Designing a nanobody against the FtsQ POTRA domain

The target is the POTRA domain of cell division protein FtsQ from Xanthomonas campestris pv. campestris.

Target sequence: WPLARLRVSGDFKRVPAEELRAVVLPYARSGFFAVKLQDAQDAIARLPWVESAQVRKRWPDVLEVHVVEH

Starting nanobody, numbered sequentially along the chain: QVQLQESGGGLVQAGGSLRLSCAASGSIGNIYEMGWYRQAPGKQRELVAAIQSSGSINYANSVKGRFTISRDNAANTVYLQMNSLKPEDTAVYYCNVVQYPNPNELDFYWGQGTQVTVSS

The predicted pose of the binder on its target:
């Protein structure tokens, strides 16, 4: 199943949506069953303003990301 | 809900040109970005070009100077003018729309893809 939606929660005052989109998009294209959640989570956490990130799948086509900023 | 209608793909000889179109319809909200991605067999889907609501434009290095992205805000349509096409441009091209219904959510919409084949 292709993923159709990314939901991001948390405070986005410092992390630009473009940077987050660019980091997450390669993982989102993998599809619901193939997406490597830990890799996506690690990639988001490398962004300078991100303290932590948690990535989860929500059936049938949503990738949920929770971001904590520094 | 947003529906994306892609058109303009096809077969073309190297050096030729194609123009892709993608019309967005349905519950159009706060569009953040419209763009084009492509995926060749055995490769990852990559950004080709994107245009943000701010007017900011990004191109992949491999297409700079050859491809031009534009949009018609009244028609909610994004275009990709592809000139000087090369065989390595052969791929399925996907329209992408990013909108945010509120500051904390991003919705990504993908088209079904349109095949572009560039013969040598």

Every structure and effect on binding described here was predicted by a computer model, and none was measured.

The first trial made N96D and L106M in the nanobody's CDR3 loop. Neither old residue had reliable contacts, since the starting design could not be placed confidently on the target. Predicted binding improved. D96 formed a salt bridge with target R21, while M106 lay against target F12 and A17 and made a backbone hydrogen bond to V8. Either charge pairing or hydrophobic contact could have helped. This became the working design, the base for further mutations.

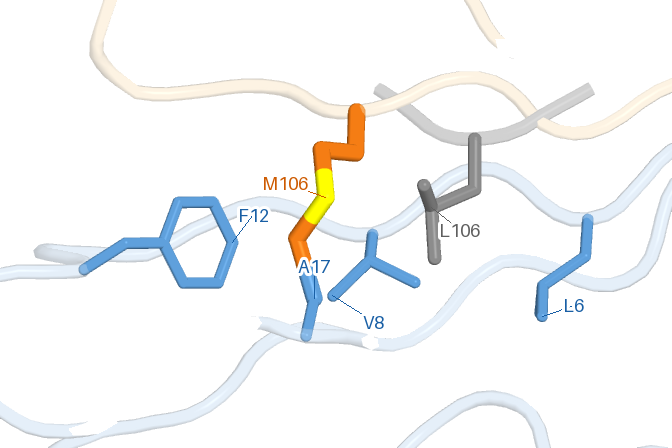
L106M, with the old side chain in gray, the new one in orange, and target L6, V8, F12 and A17 in blue. Only one of the repeated predictions is pictured each time, with dashes for its possible hydrogen bonds; the text goes by what most predictions agree on, which may be fewer bonds.

Next came V98E and N104I, also in CDR3. V98 had grazed target R21, and N104 had bonded backbone to backbone with target G10. The pair was predicted to be about neutral and was not kept. E98 only brushed target A17 and R21, and I104 retained the backbone bond, so the interface apparently changed little.

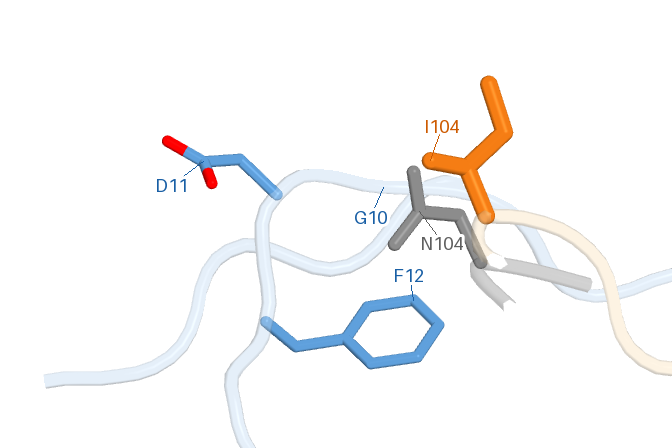
N104I beside target G10, D11 and F12.

The third trial combined D107I and F108D, further along CDR3. D107 had formed salt bridges with target R5 and R7, and F108 had rested against target L6, V8, A17 and R21. Predicted binding improved greatly, and both mutations were carried forward. I107 made only faint contact, but D108 kept the backbone bond to target L6 and added a salt bridge with R21. Binder Y100, N104 and E105 also gained contacts. An acid may be more useful facing target R21 than at position 107, though the two changes were not separated here.

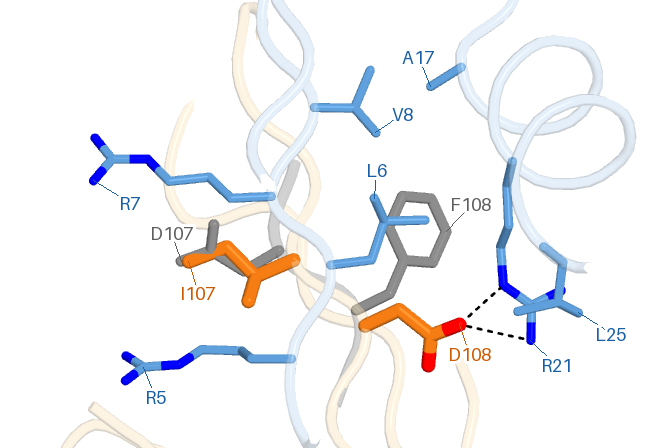
F108D and D107I among target R5, L6, R7, V8, A17 and R21.

D108N then replaced the acid paired with target R21 by an amide. This was predicted to destabilize the complex severely, so D108 stayed. N108 still touched R21, hydrogen bonded to it and held the backbone bond to target L6. Because the two side chains are so alike in shape, the charge was probably what mattered.

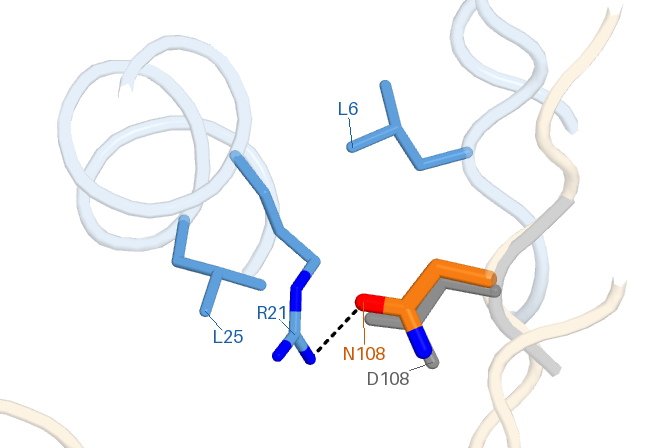
D108N with target L6, R21 and L25.

The fifth trial paired D96N with N104T. D96 had a salt bridge to target R21, and N104 by now reached the backbone of target G10 with its side chain as well as its main chain. Predicted binding fell sharply, and the pair was dropped. N96 made only a hydrogen bond to R21, T104 lost the side-chain bond, and binder W110 lost contact with target L3 and R5. Either mutation could have been responsible.

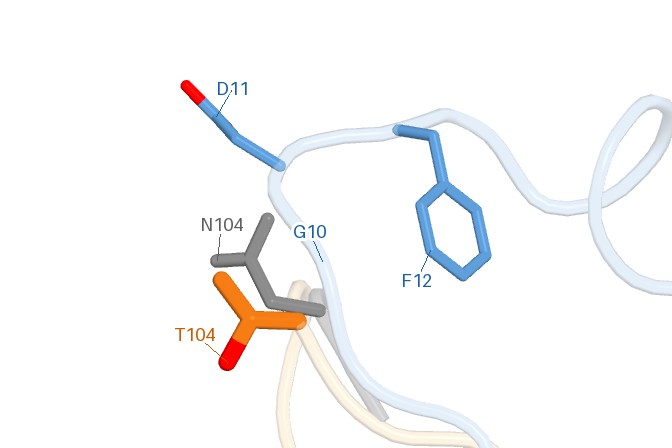
N104T near target G10, D11 and F12.

V98Y and E105Y followed. V98 had lightly touched target R21, while E105 had lain along target R7 in a salt bridge. The combination was predicted to be very harmful and was discarded. Y98 leaned on R21, and Y105 met target V8 and S9 instead of R7. The lost charge pair is a plausible cause, though added bulk may also have disturbed binder N104 and D108, which both lost contacts.

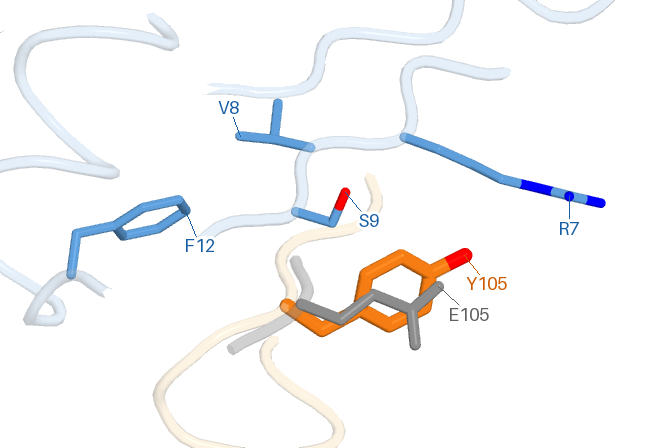
E105Y alongside target R7, V8, S9 and F12.

The seventh trial made D108F and Y109F, where D108 had paired with target R21 and Y109 had rested on target R5. Predicted binding was greatly reduced, and the working design stood. F109 still met R5, and F108 spread across target L6, V8, A17 and R21. That broader contact apparently could not replace the salt bridge, although a cost from Y109F cannot be excluded.

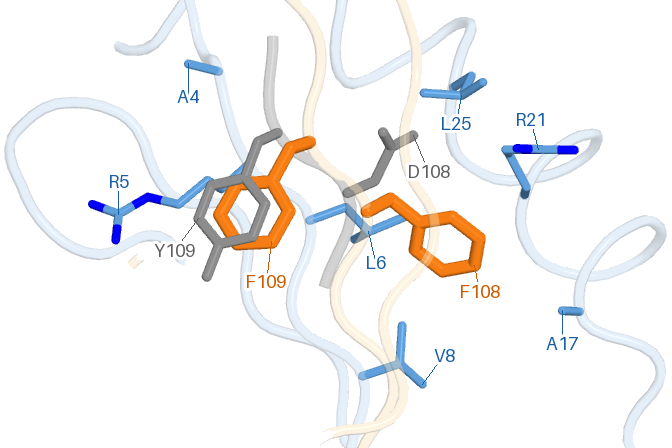
D108F and Y109F with target R5, L6, V8, A17 and R21.

Y100R changed a CDR3 tyrosine that had touched target A17 and hydrogen bonded to E18. The mutation was predicted to be beneficial and joined the working design. R100 itself only skimmed target F12, A17 and E18. In the binder's CDR1, however, Y32 gained a hydrogen bond to target E18, and E33 gained a salt bridge with target R21. The benefit may therefore have been indirect.

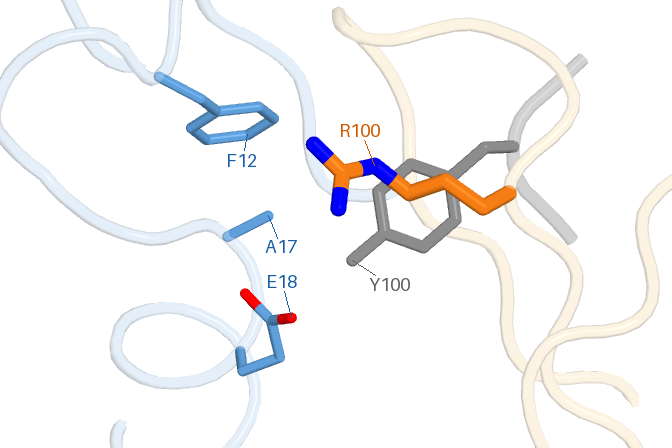
Y100R near target F12, A17 and E18.

The ninth trial, V98L, lengthened a side chain that now sat against target R21. It was predicted to be strongly deleterious, and valine was retained. L98 still touched R21, but binder E33 lost its salt bridge to that arginine, and framework R45 came close to the like charge of target R29. In this arrangement, even a little extra bulk may have shifted the nanobody.

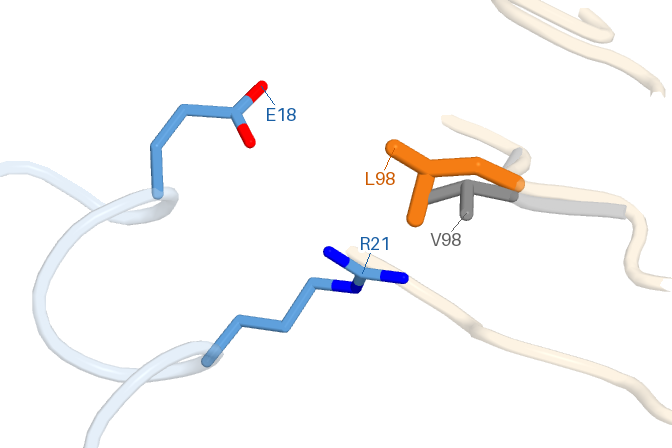
V98L beside target E18 and R21.

R100K and D108N were then tried together. R100 had only glancing contacts, whereas D108 held its salt bridge with target R21. Predicted binding was reduced, and neither was kept. K100 had no stable contact, N108 offered R21 a hydrogen bond, and the salt bridge from binder E33 disappeared. Lost charge pairing again seems the likeliest explanation.

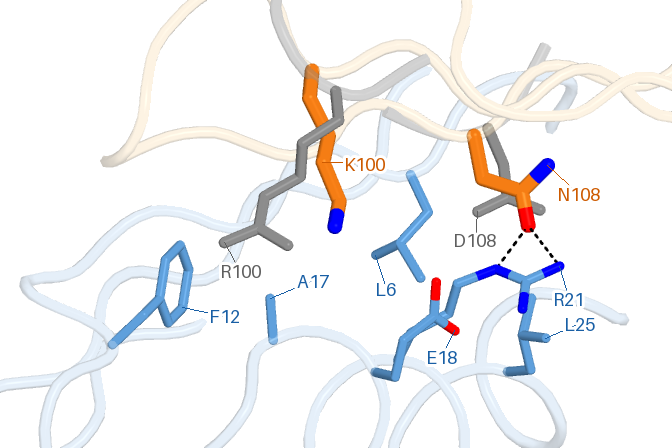
D108N and R100K with target L6, F12, A17, E18 and R21.

The eleventh trial was E105Q, at the residue paired with target R7. It was predicted to be highly destabilizing, so E105 remained. The nanobody could no longer be placed reliably, leaving no new contacts to interpret. Glutamine is nearly the same shape as glutamate, which suggests that the negative charge helped anchor the loop.

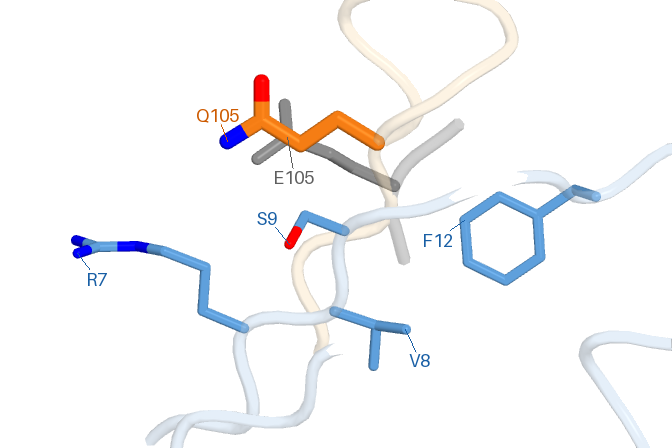
E105Q with target R7, V8, S9 and F12.

V98K and I107F altered residues that lay against target R21 and R7, respectively. Together they were predicted to be harmful and were set aside. F107 kept the R7 contact. K98 formed a salt bridge with target E18 but also put a positive charge beside R21, which lost its pairing with binder E33. Repulsion may have outweighed the new attraction, though the effect of I107F was not isolated.

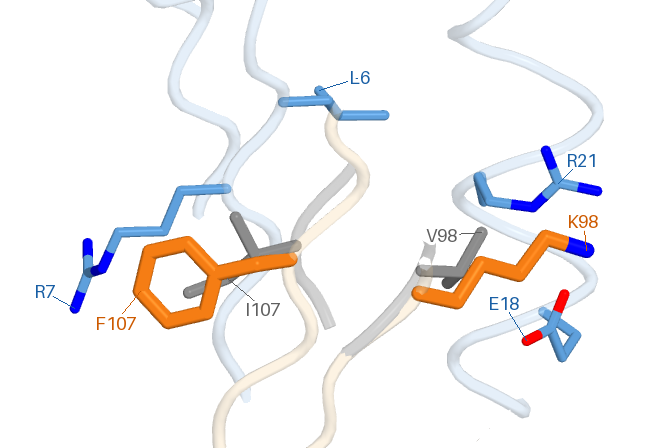
I107F and V98K among target L6, R7, E18 and R21.

The thirteenth trial made N104R and D108A, replacing side chains that had bonded to target G10 and R21. Predicted binding dropped steeply, and the working design was left as it was. R104 found a salt bridge with target D11, while A108 kept only the backbone bond to target L6. The new charge pair seemingly could not make up for those lost side-chain bonds.

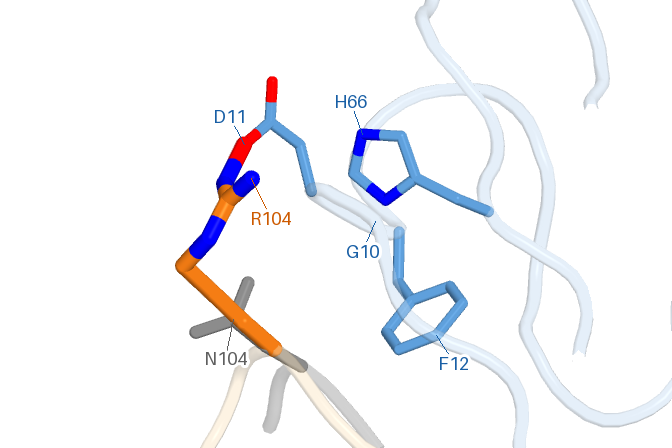
N104R near target G10, D11, F12 and H66.

Y32M replaced the CDR1 tyrosine that had touched and hydrogen bonded to target E18. Predicted binding was essentially unchanged, and the mutation was not adopted. M32 made no lasting contact with the target, suggesting that the bond to E18 was dispensable.

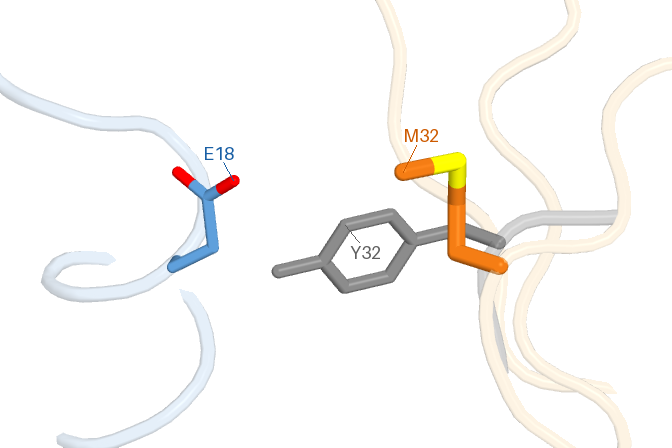
Y32M and target E18.

The fifteenth trial combined Y32M with D96N, changing the partners of target E18 and R21. This was predicted to be helpful, and both entered the working design. M32 again had no stable contact and N96 only grazed R21, but in the binder's framework R45 gained a hydrogen bond to the backbone of target L3, and Y94 met target P2. Since Y32M alone was neutral, D96N appears to have made the difference, at least alongside M32. Perhaps D96 had become unnecessary once binder E33 paired with R21, a bridge absent in the fifth trial.

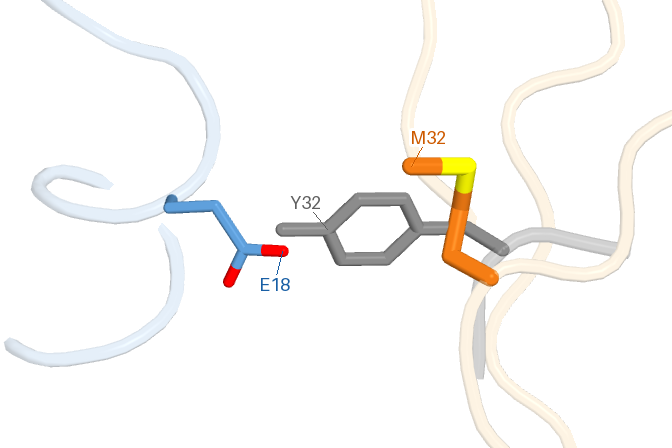
Y32M shown with target E18.

V98Q and Y109W came next, at residues resting on target R21 and R5. A large reduction in predicted binding ruled them out. W109 still touched R5, but Q98 only brushed target E18 and R21. The recent framework contacts vanished, as did the packing of binder M106 against target V8. Either larger side chain might have unsettled the fit.

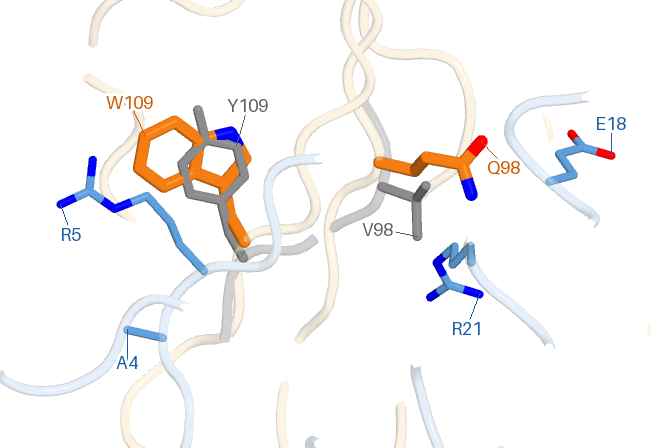
Y109W and V98Q with target A4, R5, E18 and R21.

The seventeenth trial made V98I and D108H. Both old residues had touched target R21, with D108 forming a salt bridge. The pair was predicted to be very deleterious and was rejected. I98 and H108 both stayed against R21, but the bridge was gone, along with the contacts from binder R45 and Y94. This fits a need for an acid at 108, though V98I may have contributed.

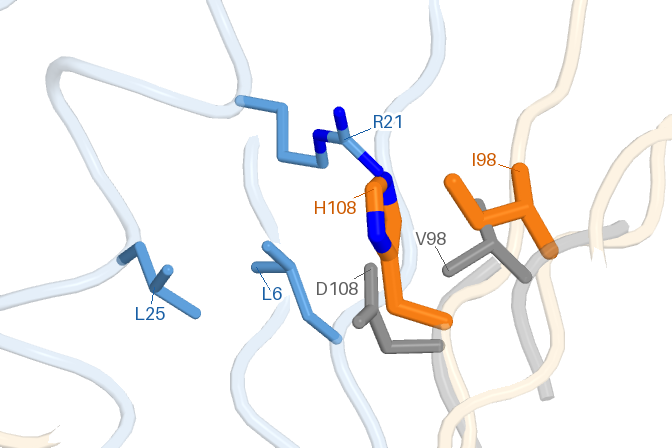
D108H and V98I beside target L6, R21 and L25.

The best design was the one from the fifteenth trial, with a confidently modelled interface and far better predicted binding than the start. It carried Y32M, Y100R, L106M, D107I and F108D, with position 96 back at its original asparagine.

Final sequence: QVQLQESGGGLVQAGGSLRLSCAASGSIGNIMEMGWYRQAPGKQRELVAAIQSSGSINYANSVKGRFTISRDNAANTVYLQMNSLKPEDTAVYYCNVVQRPNPNEMIDYWGQGTQVTVSS

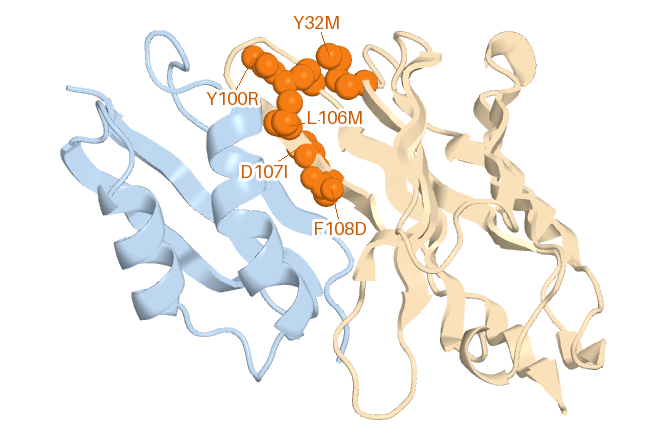
The final complex, with the target in pale blue, the binder in pale orange and the side chains that differ from the start as orange spheres.

The predictions favor a binder that runs its backbone along the target's strand, with binder positions 104, 106, 108 and 110 hydrogen bonding to target G10, V8, L6 and A4. They most clearly favor acids facing the target's arginines: glutamate at 105 for R7 and aspartate at 108 for R21, apparently supported by binder E33. Hydrophobic and aromatic side chains at M106, I107, Y109 and W110 supply the modelled packing, though their individual contributions were not isolated. Arginine is preferred to tyrosine at 100, and a small valine is the safest choice at 98.

The changes to avoid are neutralizing 105 or 108, even with a similarly shaped amide, and adding bulk or positive charge at 98 once it sits against target R21. More acid is not always favored, since the best design did without it at 96 and 107. What counted in these predictions was where each charge sat.